# Reshaping a minibinder for a phage head-tail connector protein

The target is a phage gp6-like head-tail connector protein, or possibly one domain of it. Its binding site combines helical surfaces with a loop bearing acidic and aromatic side chains.

Target sequence: MSDLLEDVSNFLDITWDMDIRERKKLSGIVERGKAYLEGKIGFCDFESETQEKELLLNYCMYARAGQVDEFIQNYKSEIISLQMRSFRRKAGGCDAKT

Starting minibinder, 89 residues: DVDEIDVDEESSDEIMRKVKRLMRQHADDPEAVTAIYEAVRARIKAKIPATADDPKERQRAIRLLARLTAYYRIFMRRYERRLRRRASQ

Predicted structure:
């Protein structure tokens, strides 16, 4: 189990031995969450204790509950904040290269 | 009353409605909200090994635990935000 998958499992309070189907389902949720957040924000660091990692953990929790729409509503301002961080990084990087 | 919640006989939607009502009644008492969460969580988690041979019931319990935990965490996060606003006034 990867360090990220272990972190997700702990966050989701998974204290039982998952069977192979449960593990595949969780891994699929994690990969969809990474793709969603990278699509909205751009570069994400899911290995360090970053704001986007916290968002991924919560995405996975809501996705397992069948409630991704509620995740989007409840974390809208955090997603916008990270979009603005990414925009500032690109603007600063472009200026530095120009 | 948390004892009115029957995780064996009630639907997941009924359970969540009752949990949400109880937690909202204690919105400014985080210890009471946590106690409600822990009590219901323990009952749901007990079903997961008990339904190891019933995949549908096992998955229902896992999904219900996820719904409970998501609601609890956002509830407590909102409570903490209210405290920070009051402290900065």
């Amino acid at each position: 189990m990867s360090d990220l998958l272990e972190d997700v499992s702990n966050f989701l309070d998974i204290t039982w031995d998952m069977d192979i189907r449960e593990r595949k389902k969780l891994s699929g949720i994690v990969e969809r969450g990474k793709a969603y957040l990278e699509g909205k924000i751009g570069f994400c660091d899911f290995e360090s204790e970053t704001q986007e990692k916290e968002l991924l953990l919560n995405y996975c929790m809501y996705a397992r509950a069948g409630q991704v729409d509620e995740f989007i509503q409840n974390y809208k301002s955090e997603i916008i904040s990270l979009q603005m961080r990414s925009f500032r990084r690109k603007a600063g990087g472009c200026d530095a290269k120009t | 009353d948390v004892d009115e919640i029957d995780v064996d006989e009630e639907s997941s939607d009924e359970i969540m409605r009752k949990v949400k009502r109880l937690m909202r009644q204690h919105a400014d008492d985080p210890e009471a909200v946590t106690a409600i969460y822990e009590a219901v969580r323990a009952r749901i988690k007990a079903k997961i090994p008990a339904t190891a041979d019933d995949p549908k019931e096992r998955q229902r319990a896992i999904r219900l635990l996820a719904r409970l935990t998501a609601y609890y965490r956002i509830f407590m996060r909102r409570y903490e935000r209210r405290l920070r606003r009051r402290a900065s006034q």

All structures and effects on binding here are computed from a model's assessment of the interface, not measured. Each variant is built on and compared with the baseline, the best design so far. Swapped residues belong to the binder, and the partners they touch belong to the target.

## Isoleucine in place of Arg58

What happens when Arg58, on binder helix 3, gives up its salt bridge to Glu22?

Prediction: A large loss, with no reliable bound arrangement. The charge pairing probably helps position the binder.

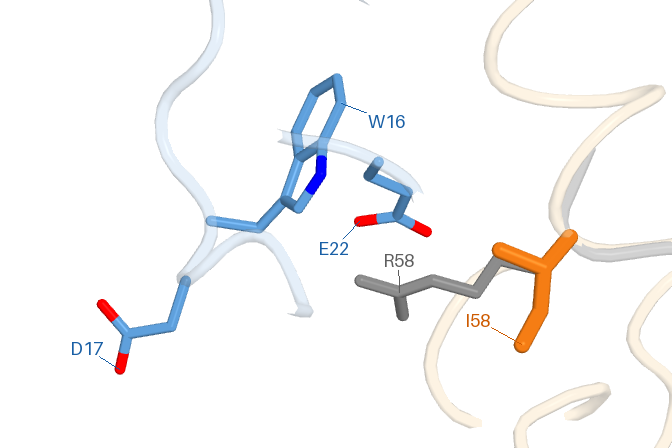
Isoleucine (orange) in place of Arg58 (gray), overlaid on the earlier pose, with target Trp16, Asp17 and Glu22 (blue). Each close-up shows one of several predicted models, with close polar atoms joined by dashes; the text follows the consensus of the predictions, so the two can differ.

## Aspartate in place of Ile62

Ile62, on helix 3, rests against Trp16. How does an acid fare here?

Prediction: Binding is much weaker, and the binder cannot be placed with confidence. Aspartate likely suits neither the aromatic ring nor nearby target Glu22.

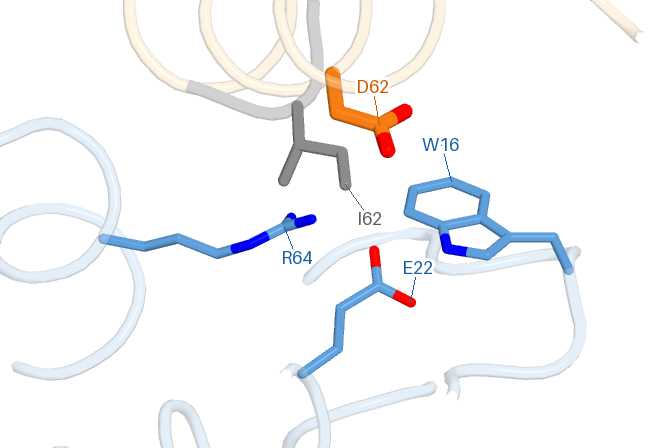
Aspartate in place of Ile62, with target Trp16, Glu22 and Arg64.

## Leucine in place of Ile48, isoleucine in place of Leu65, histidines in place of Arg67 and Arg77

Ile48 on helix 2 and Leu65 on helix 3 touch Trp16, Arg67 meets Ala65, and Arg77 contacts Tyr75 and pairs with Glu78. What do these swaps do together?

Prediction: They diminish binding. Both Trp16 contacts survive, but His67 only grazes Ala65, His77 has no lasting partner, and binder Lys45 loses its bridge to Asp13. No single cause is isolated.

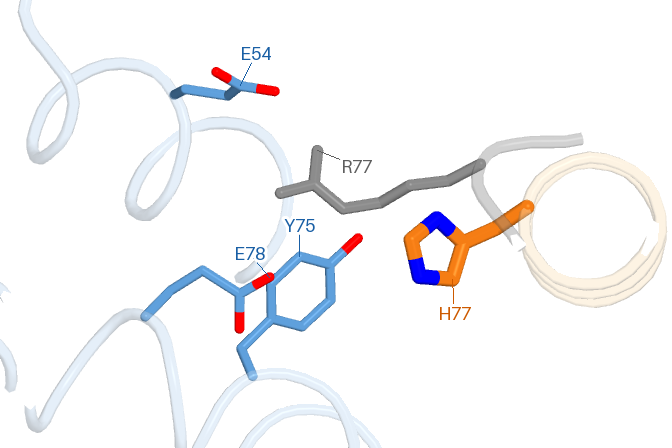
Histidine in place of Arg77, with target Glu54, Tyr75 and Glu78.

## Valine in place of Ala70

Ala70, on helix 3, sits against Met61 and Tyr62. What does extra bulk do?

Prediction: A large gain, making this the baseline. Valine keeps both partners and probably fills the hydrophobic space better. Binder Ile74 shifts from Asn74 to Tyr62, while binder Arg78 and Arg81 lose polar contacts.

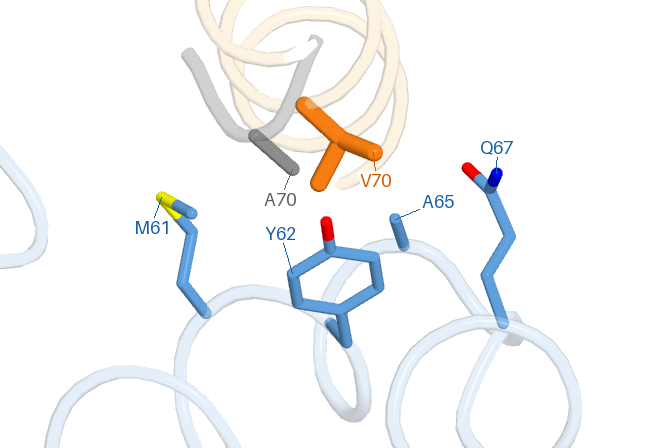
Valine in place of Ala70, with target Met61, Tyr62, Ala65 and Gln67.

## Isoleucine in place of Leu65

Leu65 lies against Trp16. How does this swap fare alone?

Prediction: The variant binds more weakly. Isoleucine still touches Trp16, so the contacts offer no explanation; branching nearer the backbone may fit less well.

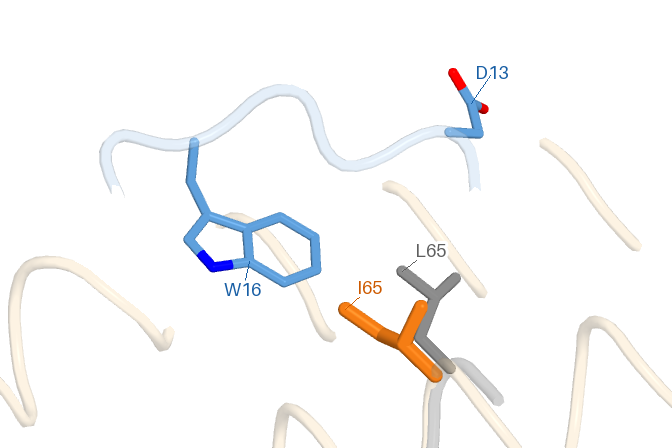
Isoleucine in place of Leu65, with target Asp13 and Trp16.

## Glutamine in place of Lys45

Lys45, on helix 2, forms a salt bridge with Asp13 and a hydrogen bond with Thr15. What if it becomes neutral?

Prediction: A loss. Glutamine makes only a hydrogen bond to the Asp13 backbone, apparently too little compensation in this setting.

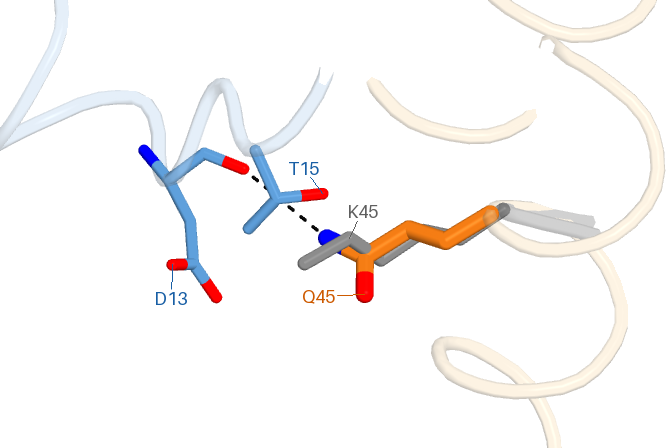
Glutamine in place of Lys45, with target Asp13 and Thr15.

## Glutamine in place of Lys45, methionines in place of Ile62 and Ala66, tyrosine in place of Ile74

Lys45 holds Asp13 and Thr15. Along helix 3, Ile62 touches Trp16 and Glu22, Ala66 meets Arg64 and Ala65, and Ile74 meets Tyr62. What follows from changing all four?

Prediction: Binding drops sharply. Gln45 only brushes its partners, the methionines keep theirs, Met66 adds Leu12, and Tyr74 moves to Asn74. Crowding may compound a looser hold on the loop.

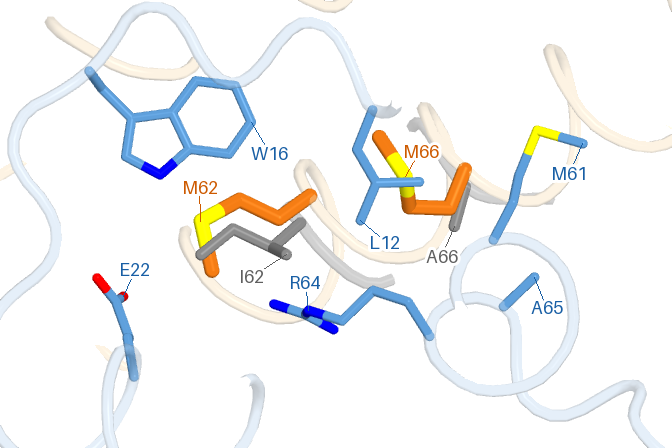
Methionines in place of Ala66 and Ile62, with target Leu12, Trp16, Glu22, Arg64 and Ala65.

## Asparagine in place of Ile48, phenylalanine in place of Arg73, lysine in place of Ile74, tyrosine in place of Arg77

Ile48 touches Trp16, Arg73 meets Phe11 and Met61, Ile74 meets Tyr62, and Arg77 hydrogen-bonds to Tyr75. What does redistributing polarity do?

Prediction: A large loss. No dependable complex emerges, so contacts cannot show which swap matters.

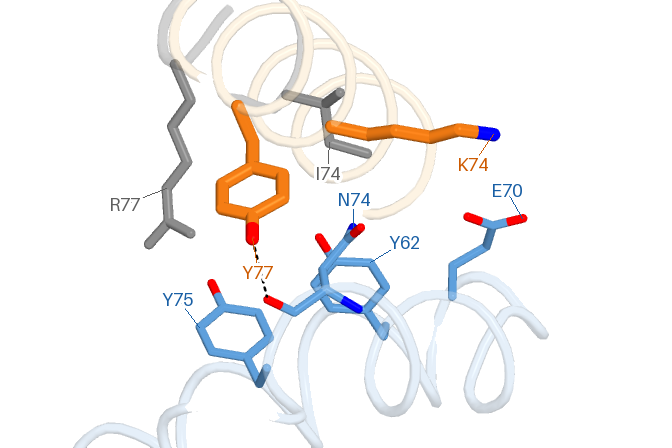
Tyrosine in place of Arg77 and lysine in place of Ile74, with target Tyr62, Glu70, Asn74 and Tyr75.

## Leucine in place of Arg73

Arg73, on helix 3, spans Phe11 and Met61. How does a shorter, nonpolar residue compare?

Prediction: It diminishes binding. Leucine retains only Met61, perhaps lacking the reach for Phe11.

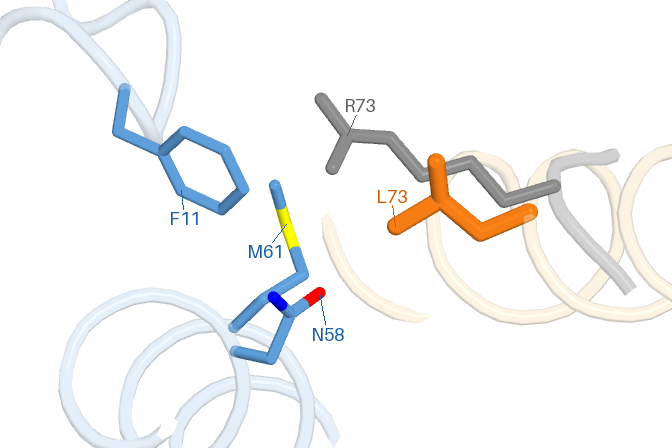
Leucine in place of Arg73, with target Phe11, Asn58 and Met61.

## Leucine in place of Ile48

Ile48 leans on Trp16. Does switching isomers matter?

Prediction: Yes, binding weakens. Leucine still meets Trp16, but binder Lys45 loses its Asp13 bridge and binder Arg58 its bond to the Asp17 backbone, suggesting a shifted fit along the loop.

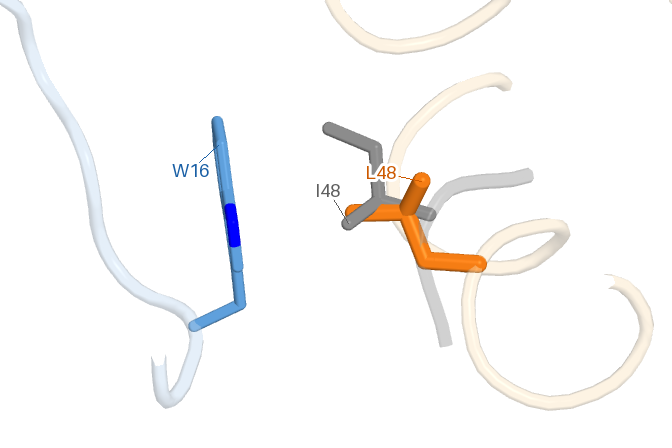
Leucine in place of Ile48, with target Trp16.

## Lysine in place of Arg41, glutamine in place of Lys45, histidine in place of Leu65, leucine in place of Thr69

On helix 2, Arg41 and Lys45 pair with Asp13; on helix 3, Leu65 touches Trp16 and Thr69 touches Met61. How does this combination fare?

Prediction: A gain, and all four swaps enter the baseline. Lys41 keeps the salt bridge, while Gln45 bonds to Thr15 and the Asp13 backbone and touches Trp16. His65 meets Asp13 and hydrogen-bonds to Arg64, and Leu69 contacts Leu12 and Met61. Binder Tyr37 also bonds to Asp13. Since glutamine alone gives a predicted loss, its new neighbors probably matter, though none can be singled out.

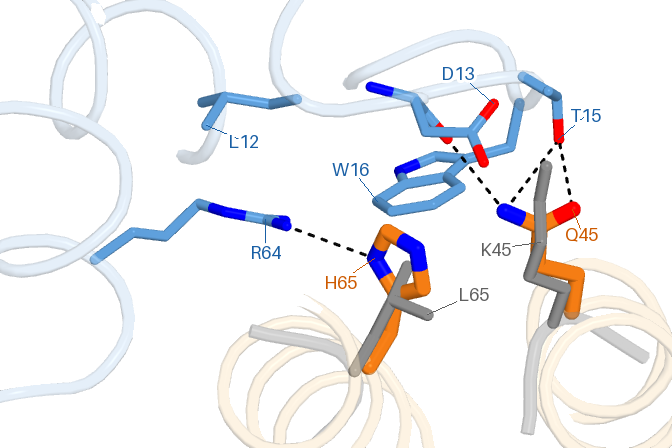
Glutamine in place of Lys45 and histidine in place of Leu65, with target Asp13, Thr15, Trp16 and Arg64.

## Leucine in place of Ile74

Ile74 rests on Tyr62. What does different branching do here?

Prediction: Binding is about the same, and the baseline stays. Leucine only skims Tyr62 and Asn74, suggesting that close packing here is dispensable.

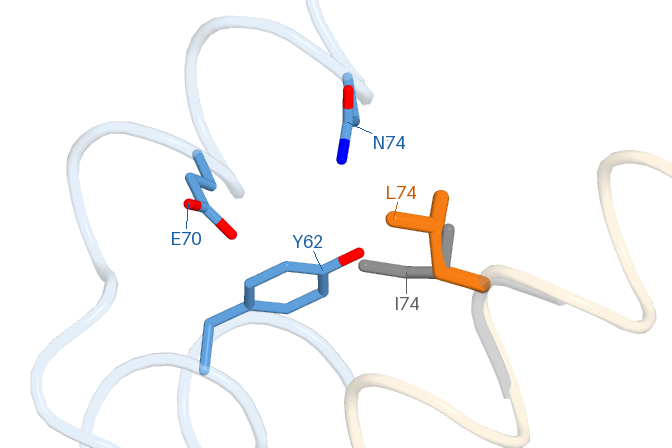
Leucine in place of Ile74, with target Tyr62, Glu70 and Asn74.

## Proline in place of Gln45

Gln45 engages Asp13, Thr15 and Trp16. What is proline's effect?

Prediction: A loss. Proline keeps no consistent target contact and, lacking a backbone amide hydrogen, may disturb helix 2.

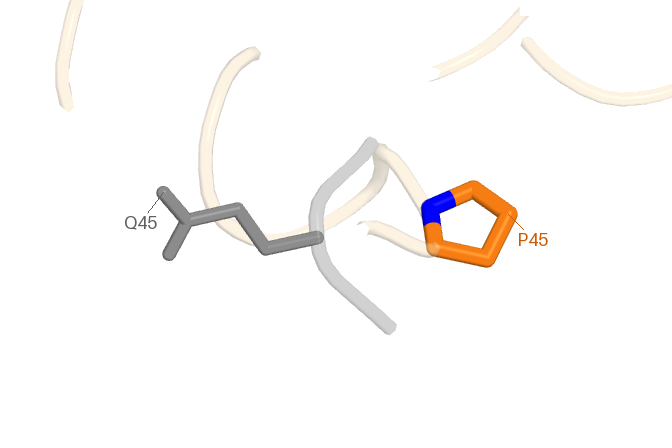
Proline in place of Gln45, with the old binder overlaid on the new pose.

## Leucine in place of Gln45

What if a nonpolar side chain replaces glutamine's hydrogen bonds to Asp13 and Thr15?

Prediction: Little changes, so glutamine stays. Leucine lies against Trp16, which may offset the missing bonds.

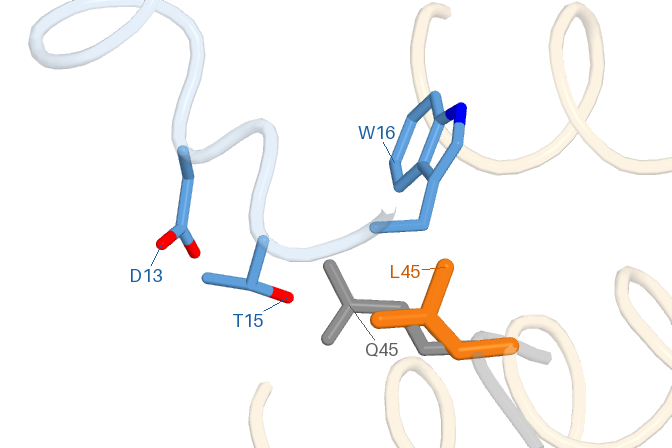
Leucine in place of Gln45, with target Asp13, Thr15 and Trp16.

## Arginine in place of Gln45

Gln45 bonds to Asp13 and Thr15 without a charge. What does restoring one do?

Prediction: Binding holds level, and the baseline stands. Arginine keeps both bonds and bridges to Asp13 but leaves Trp16. Binder Lys41 may make another positive charge redundant.

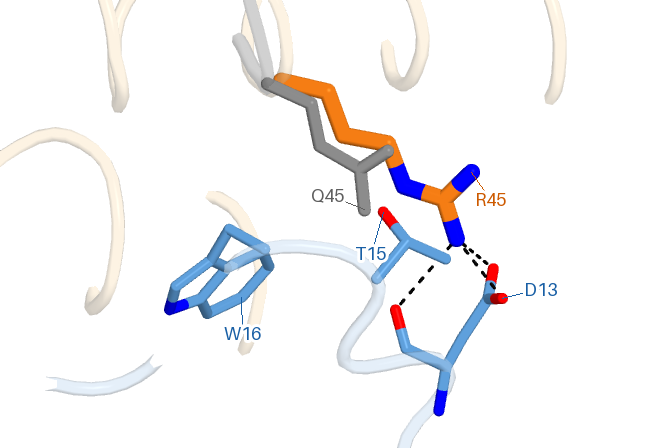
Arginine in place of Gln45, with target Asp13, Thr15 and Trp16.

## Aspartate in place of Arg63

Arg63, on helix 3, has no persistent target partner in this baseline. Does reversing its charge matter?

Prediction: The swap boosts binding and is kept. Asp63 also lacks a partner, though binder Tyr37 now rests against Asp13. The contacts explain little; longer-range electrostatics may contribute.

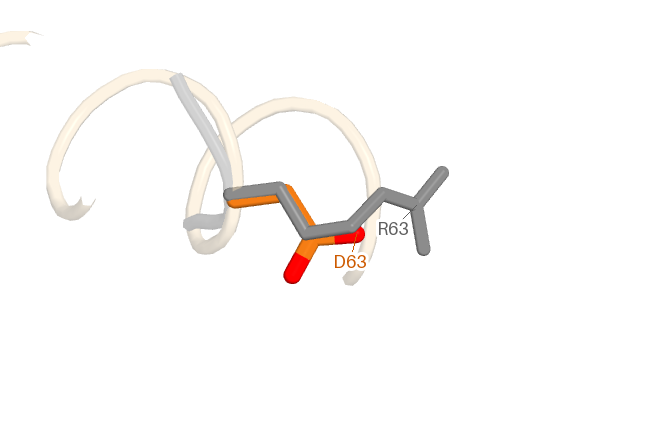
Aspartate in place of Arg63.

## Lysine in place of His65

His65 touches Asp13 and Trp16 and hydrogen-bonds to Arg64. How does lysine compare?

Prediction: The variant binds more weakly. Lysine keeps Trp16 and bridges to Asp13, but brings positive charge near Arg64, while binder Tyr37 loses Asp13. These costs probably outweigh the new bridge.

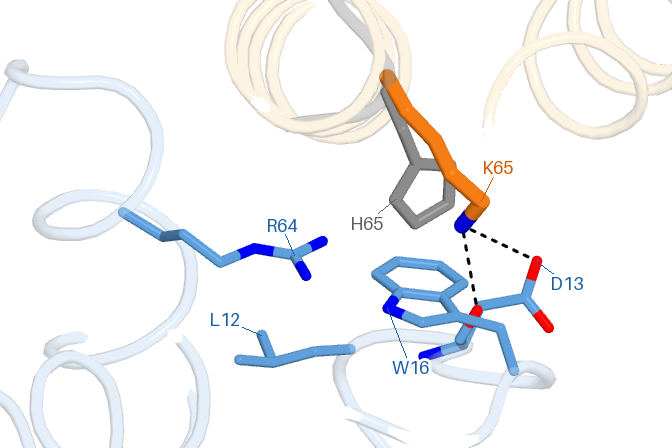
Lysine in place of His65, with target Leu12, Asp13, Trp16 and Arg64.

## The resulting design

The best design carries Lys41, Gln45, Asp63, His65, Leu69 and Val70, and is predicted to bind far more tightly than the start.

Final sequence: DVDEIDVDEESSDEIMRKVKRLMRQHADDPEAVTAIYEAVKARIQAKIPATADDPKERQRAIDLHARLLVYYRIFMRRYERRLRRRASQ

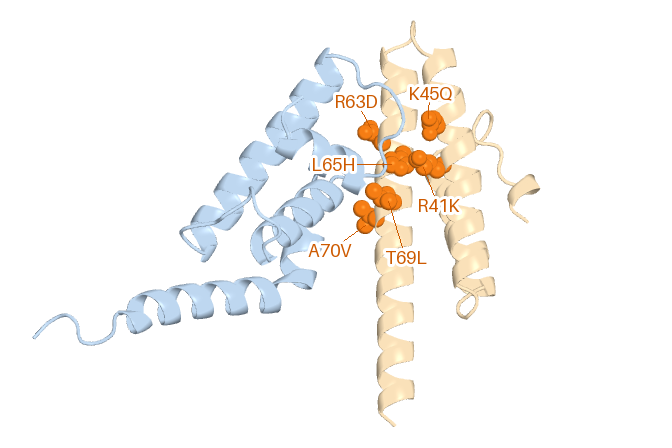
The final complex, with the target pale blue, the binder pale orange and changed side chains as orange spheres.

## What does this target want from a binder?

The predictions favor compact hydrophobic packing against target Met61 and Tyr62, most clearly from binder Val70, with Leu69 alongside. Around target Trp16 and Glu22, they favor binder Ile48, a nonpolar residue at 62 and a positive Arg58. Binder Arg73 supplies the reach to Phe11.

Near target Asp13, the favored arrangement combines binder Tyr37, Lys41, Gln45 and His65. In that setting, binder position 45 also accepts leucine or arginine, 74 accepts leucine, and 63 prefers aspartate to arginine.

The predictions disfavor proline at binder position 45, aspartate at 62, lysine at 65, and shorter nonpolar replacements for Arg58 or Arg73. Beside target Trp16, even exchanging leucine and isoleucine at binder position 48 or 65 brings a predicted loss.